Antibody Fv variants against archaeal 50S ribosomal protein L24

The target is the archaeal 50S ribosomal protein L24: MRRRKDGRGLPISPPSSSEEGWILKFGSPLSEDLRAKFKRRSVRPTVGDSVRIVRGEFRNIEGKVTKVLPKKGKVNVEGVTREKIKGGTAPAPIDASKVVVTAFNLEDKLRKRKLEGQ

The starting Fv, numbered sequentially along each chain, is: VH: EVQLVQSGAEVKKPGESLKISCKGSGYTFTKYLIGWVRQMPGKGLEWMGDIEPDDGETTYSEKFKVQVTISADKSISTAYLQWSSLKASDTAMYYCARIDDSNPVGPSYAMDYWGQGTLVTVSS VL: DIVMTQTPLSLSVTPGQPASISCRSSQSLQNSYGNTYLHWYLQKPGQSPQLLIYKVSNRASGVPDRFSGSGSGTDFTLKISRVEAEDVGVYYCSQTFRAPDTFGQGTKVEIK

Nothing here is measured in the lab: both the structures and the effect of each replacement are computed predictions.

Round 1. The starting Fv is the first template, and the replacement is heavy T59A in CDR-H2. The threonine rests against target E57 and hydrogen-bonds to its backbone. The variant is predicted to bind more weakly. Its pose is too uncertain to interpret, but alanine has no hydroxyl and less surface to offer, which may account for the loss.

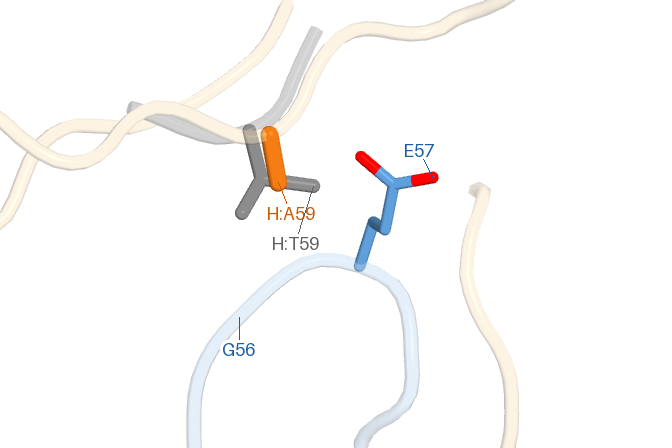
Heavy T59A, with the old side chain in gray, the new one in orange, and target G56 and E57 in blue. In every panel, a dashed line is a polar contact in that particular model; the discussion ignores those that don't recur across predictions.

Round 2. Light A99V enlarges a CDR-L3 alanine that only grazes target E57 and R59. This Fv is expected to be a much stronger binder and becomes the template. Valine sits against both residues, and neighbouring light R98 gains contact with target I61. The two extra methyl groups probably fill space that alanine leaves open.

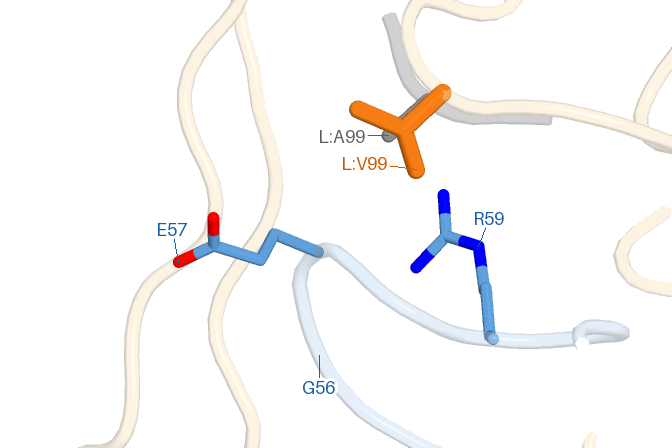
Light A99V beside target G56, E57 and R59.

Round 3. Light R98G removes the adjacent arginine, which hydrogen-bonds to the backbone of target N60 and lies against I61. The replacement is predicted to impair binding severely. Glycine merely brushes target R59, and although some contacts form elsewhere, the salt bridge from heavy D50 to target R59 is among those lost. The arginine may help hold CDR-L3 in register on the target.

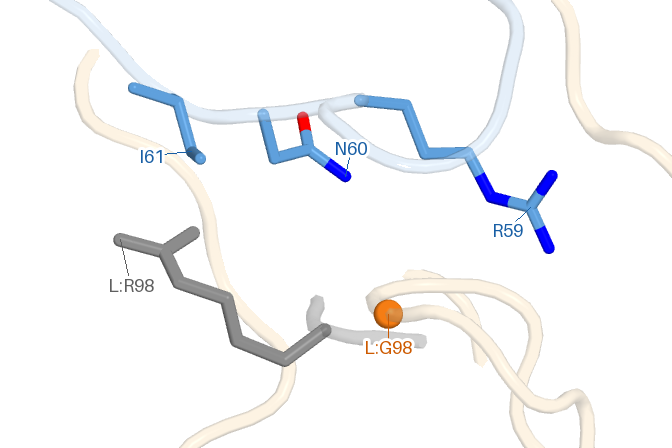
Light R98G with target R59, N60 and I61.

Round 4. In CDR-H1, heavy L33I changes a leucine in marginal contact with target R55 and R59. A weaker binder is expected. Isoleucine makes no consistent contact, heavy D101 loses its packing against target R55, and light R98 leaves target I61. Moving the branch closer to the backbone may disturb the surrounding side chains.

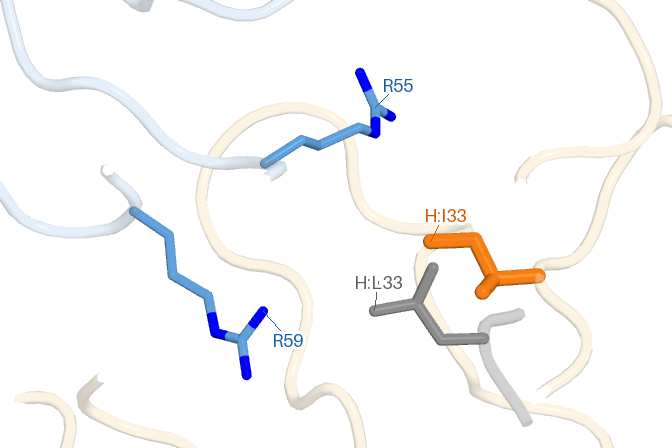
Heavy L33I near target R55 and R59.

Round 5. Heavy Y109E puts an acid in CDR-H3, where the tyrosine hydrogen-bonds to the backbone of target V54 and leans on R59. The Fv is predicted to bind far more weakly, and no reliable pose emerges. A carboxylate might seem a natural partner for the arginine, but it probably cannot substitute for the ring's flat surface and hydroxyl donor.

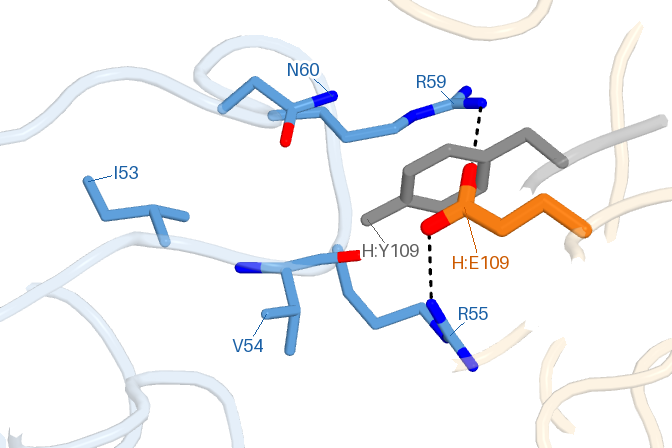
Heavy Y109E among target I53, V54, R55, R59 and N60.

Round 6. Heavy T59H introduces a ring where the template's threonine fits against target G56 and E57. This is predicted to impair binding greatly. Histidine keeps only the G56 contact, and the interface rearranges, with heavy D55 losing its salt bridge to target K98. The ring seems too bulky for such a close approach to the target loop.

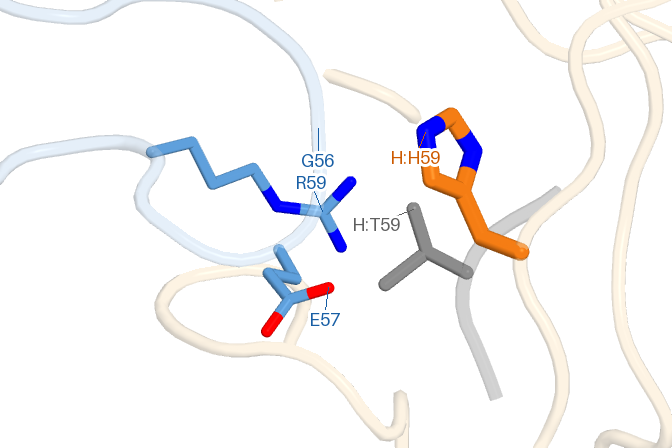
Heavy T59H alongside target G56, E57 and R59.

Round 7. Light V99D exchanges the valine lying against target E57 and R59 for an acid of similar size. The result is expected to be a much weaker binder. The complex cannot be modelled with confidence, but a likely cause is that a negative charge now sits next to target E57 in place of a nonpolar contact.

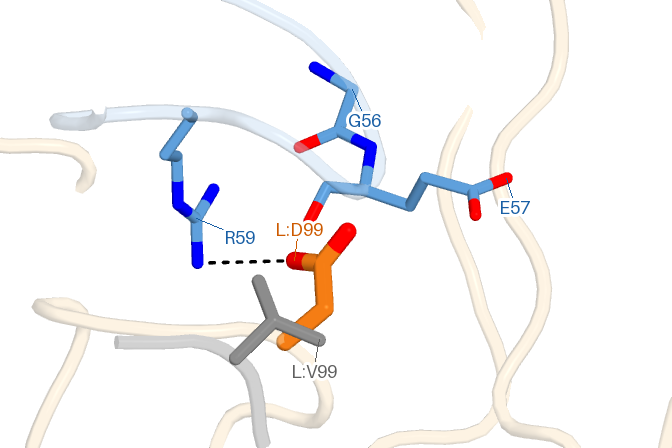
Light V99D with target G56, E57 and R59.

Round 8. Heavy E57I replaces a CDR-H2 glutamate that forms a salt bridge with target K98. The variant is predicted to bind more weakly than the template. Isoleucine finds no lasting partner on the target. The charge pair appears to matter even though other CDR-H2 acids reach the same lysine.

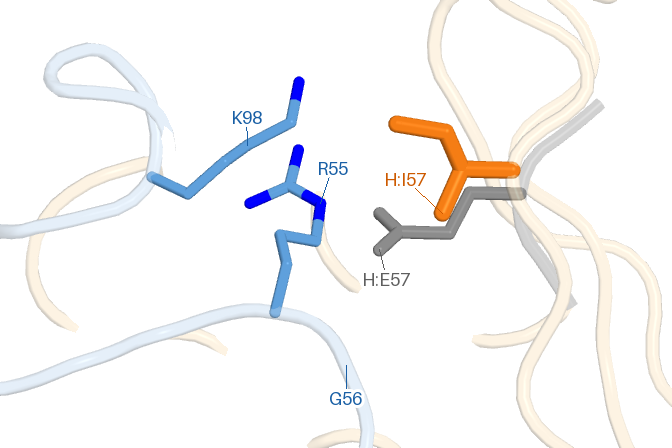
Heavy E57I near target R55, G56 and K98.

Round 9. Heavy Y109Q substitutes a neutral amide for the tyrosine that engages target R59 and the backbone of V54. The replacement is predicted to impair binding. Glutamine only skims target V54, R59 and N60. The penalty is smaller than with glutamate, but both results suggest that a flexible polar side chain cannot do the aromatic residue's job.

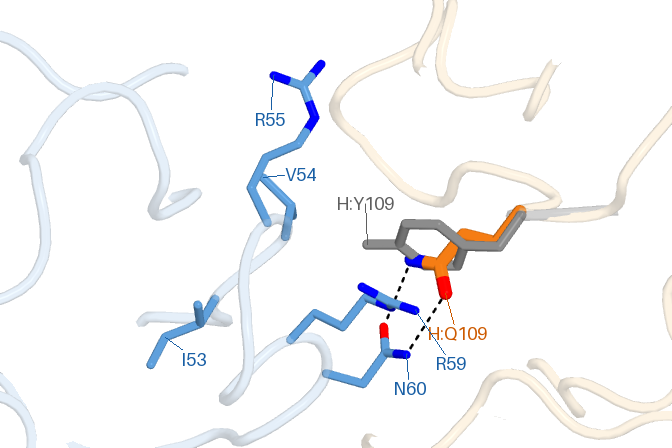
Heavy Y109Q with target I53, V54, R55, R59 and N60.

Round 10. In CDR-L1, light Y33M replaces a tyrosine that contacts target T102 and hydrogen-bonds to it. Predicted binding is essentially unchanged, so the template keeps its tyrosine. Methionine makes just a glancing contact with target D33, which suggests that the tyrosine's hold on T102 contributes little.

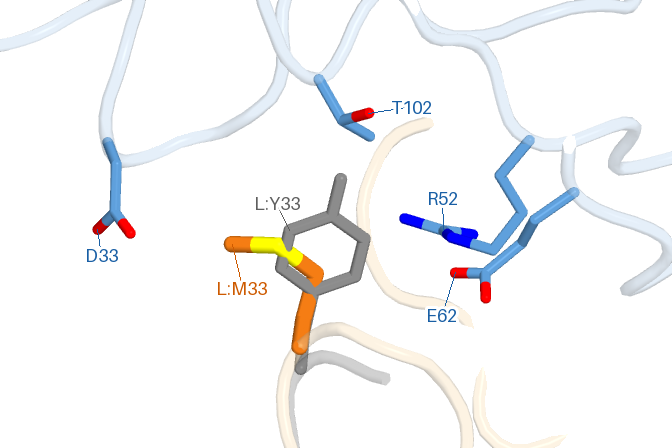
Light Y33M among target D33, R52, E62 and T102.

Round 11. Light R98K puts lysine where arginine meets target I61 and the backbone of N60. This Fv is predicted to bind much more weakly. Lysine settles on no target residue, and heavy V105 loses contact with target V100. Taken with the glycine result, this points to a need for arginine's reach and guanidinium group, beyond positive charge alone.

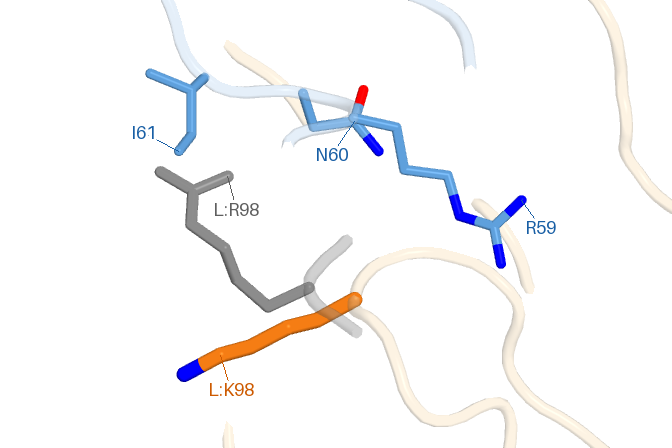
Light R98K beside target R59, N60 and I61.

Round 12. Heavy T59N places an amide where threonine touches target G56 and E57. A far weaker binder is expected. Asparagine still contacts E57 and hydrogen-bonds to its backbone, so the local contacts alone do not explain the size of the drop. However, light R98 comes away from target I61 and light V99 from target R59, hinting that accommodating the amide unsettles CDR-L3.

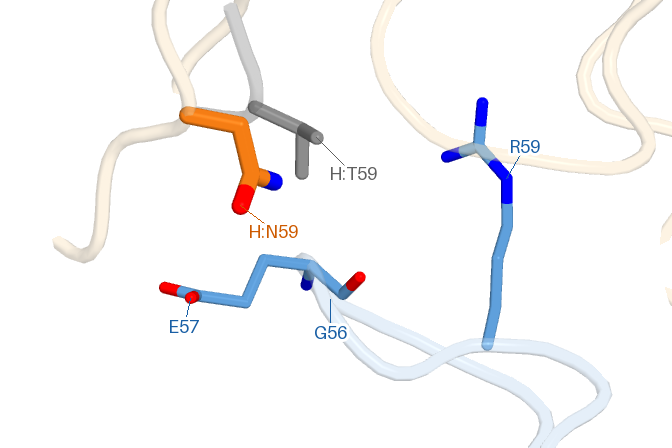
Heavy T59N with target G56, E57 and R59.

Round 13. Light V99I adds one carbon to the side chain nestled against target E57 and R59. The variant is predicted to bind more weakly. Isoleucine touches the same two residues, so the contacts give no clear reason. With alanine and isoleucine both behind valine, the site probably has a narrow size preference.

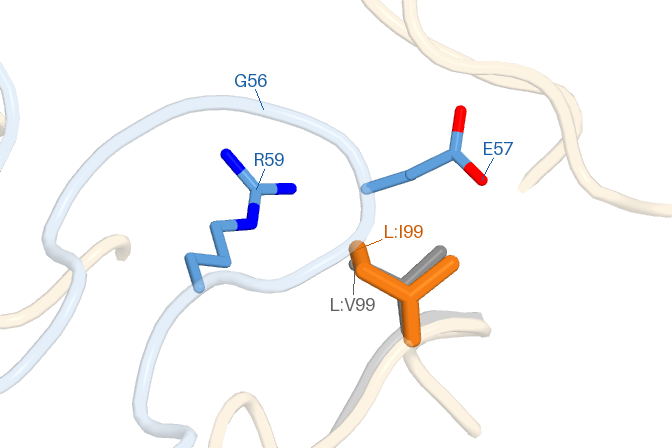
Light V99I next to target G56, E57 and R59.

Round 14. Light F97D replaces a CDR-L3 phenylalanine that lies against target N60 and hydrogen-bonds to it through its own backbone. The change is predicted to impair binding sharply, and it leaves no trustworthy pose. Aspartate could in principle make the same backbone bond, so lost ring packing or the added charge is the more plausible cause.

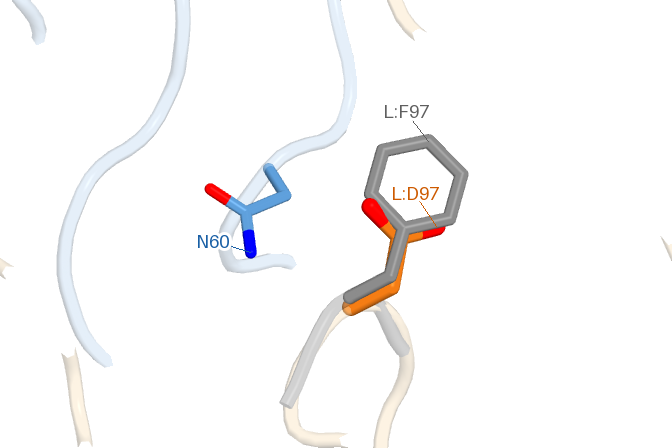
Light F97D beside target N60.

Round 15. Heavy G106N adds a side chain at a CDR-H3 glycine that scarcely reaches target R52. The Fv is predicted to bind more tightly, and the replacement joins light A99V in the template. Asparagine makes only faint contact with target E32 and R52, too little to explain the gain. It may instead act by making the loop less flexible.

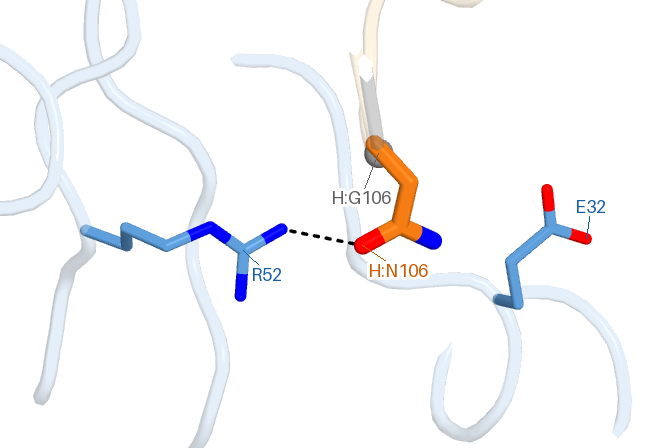
Heavy G106N near target E32 and R52.

Round 16. Light Y33E introduces an acid where the current template's tyrosine rests on target S31 and T102. This is predicted to improve binding and is carried forward. Glutamate keeps the T102 contact and forms a salt bridge with target R52, while light S32 gains a backbone hydrogen bond to target E62. Since neutral methionine makes no difference in the earlier template, the charge pair is the likely benefit, apparently outweighing repulsion from nearby target E62.

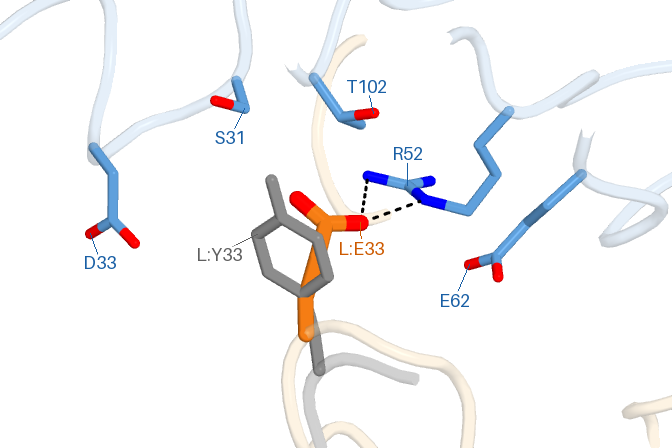
Light Y33E among target S31, D33, R52, E62 and T102.

Round 17. Heavy V105Y enlarges a CDR-H3 valine that touches target S31 and uses its backbone to hydrogen-bond to target R52. The variant is expected to be a weaker binder, so valine stays. Tyrosine preserves the backbone bond, trades S31 for target P29 and R35, and hydrogen-bonds to target R41. These new contacts do not explain the loss, though fitting the large ring may strain the loop.

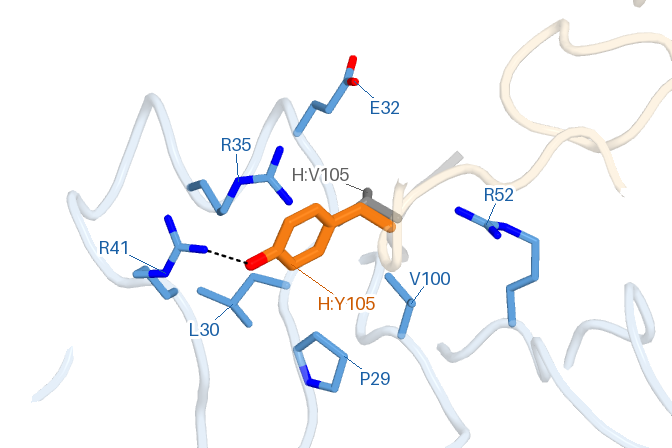
Heavy V105Y with target P29, R35, R41, R52 and their neighbours.

The best design of the series carries light A99V, heavy G106N and light Y33E. Its interface is modelled with confidence, and it is predicted to bind far more tightly than the starting Fv: VH: EVQLVQSGAEVKKPGESLKISCKGSGYTFTKYLIGWVRQMPGKGLEWMGDIEPDDGETTYSEKFKVQVTISADKSISTAYLQWSSLKASDTAMYYCARIDDSNPVNPSYAMDYWGQGTLVTVSS VL: DIVMTQTPLSLSVTPGQPASISCRSSQSLQNSEGNTYLHWYLQKPGQSPQLLIYKVSNRASGVPDRFSGSGSGTDFTLKISRVEAEDVGVYYCSQTFRVPDTFGQGTKVEIK

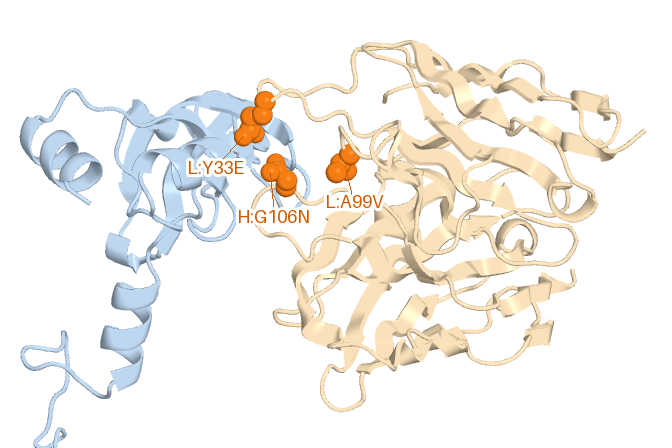
The final complex, with the target in pale blue, the Fv in pale orange and the side chains that differ from the start as orange spheres.

The predictions favor a binder that fits closely around target V54 to I61. In CDR-L3, that means phenylalanine at light 97 against target N60, arginine at light 98 reaching N60 and I61, and valine at light 99 against target E57 and R59. On the heavy chain, they favor a compact threonine at 59 beside target G56 and E57, and tyrosine at 109 spanning target V54 and R59. Valine is preferred to tyrosine at heavy 105, and asparagine to glycine at heavy 106, for less clear reasons.

Around this core, the modelled interface pairs the target's basic residues with acids. Heavy D50 and light D101 meet target R59, heavy E52 and heavy D101 meet target R55, heavy E52, D55 and E57 meet target K98, and light E33 meets target R52. Of these positions, only heavy 57 and light 33 are varied here, and both favor glutamate. The predictions argue against extending that pattern to the packing positions light 97, light 99 and heavy 109, where acids fare very poorly. They also discourage seemingly conservative swaps, such as lysine at light 98 or isoleucine at light 99 or heavy 33, where exact shape appears to count.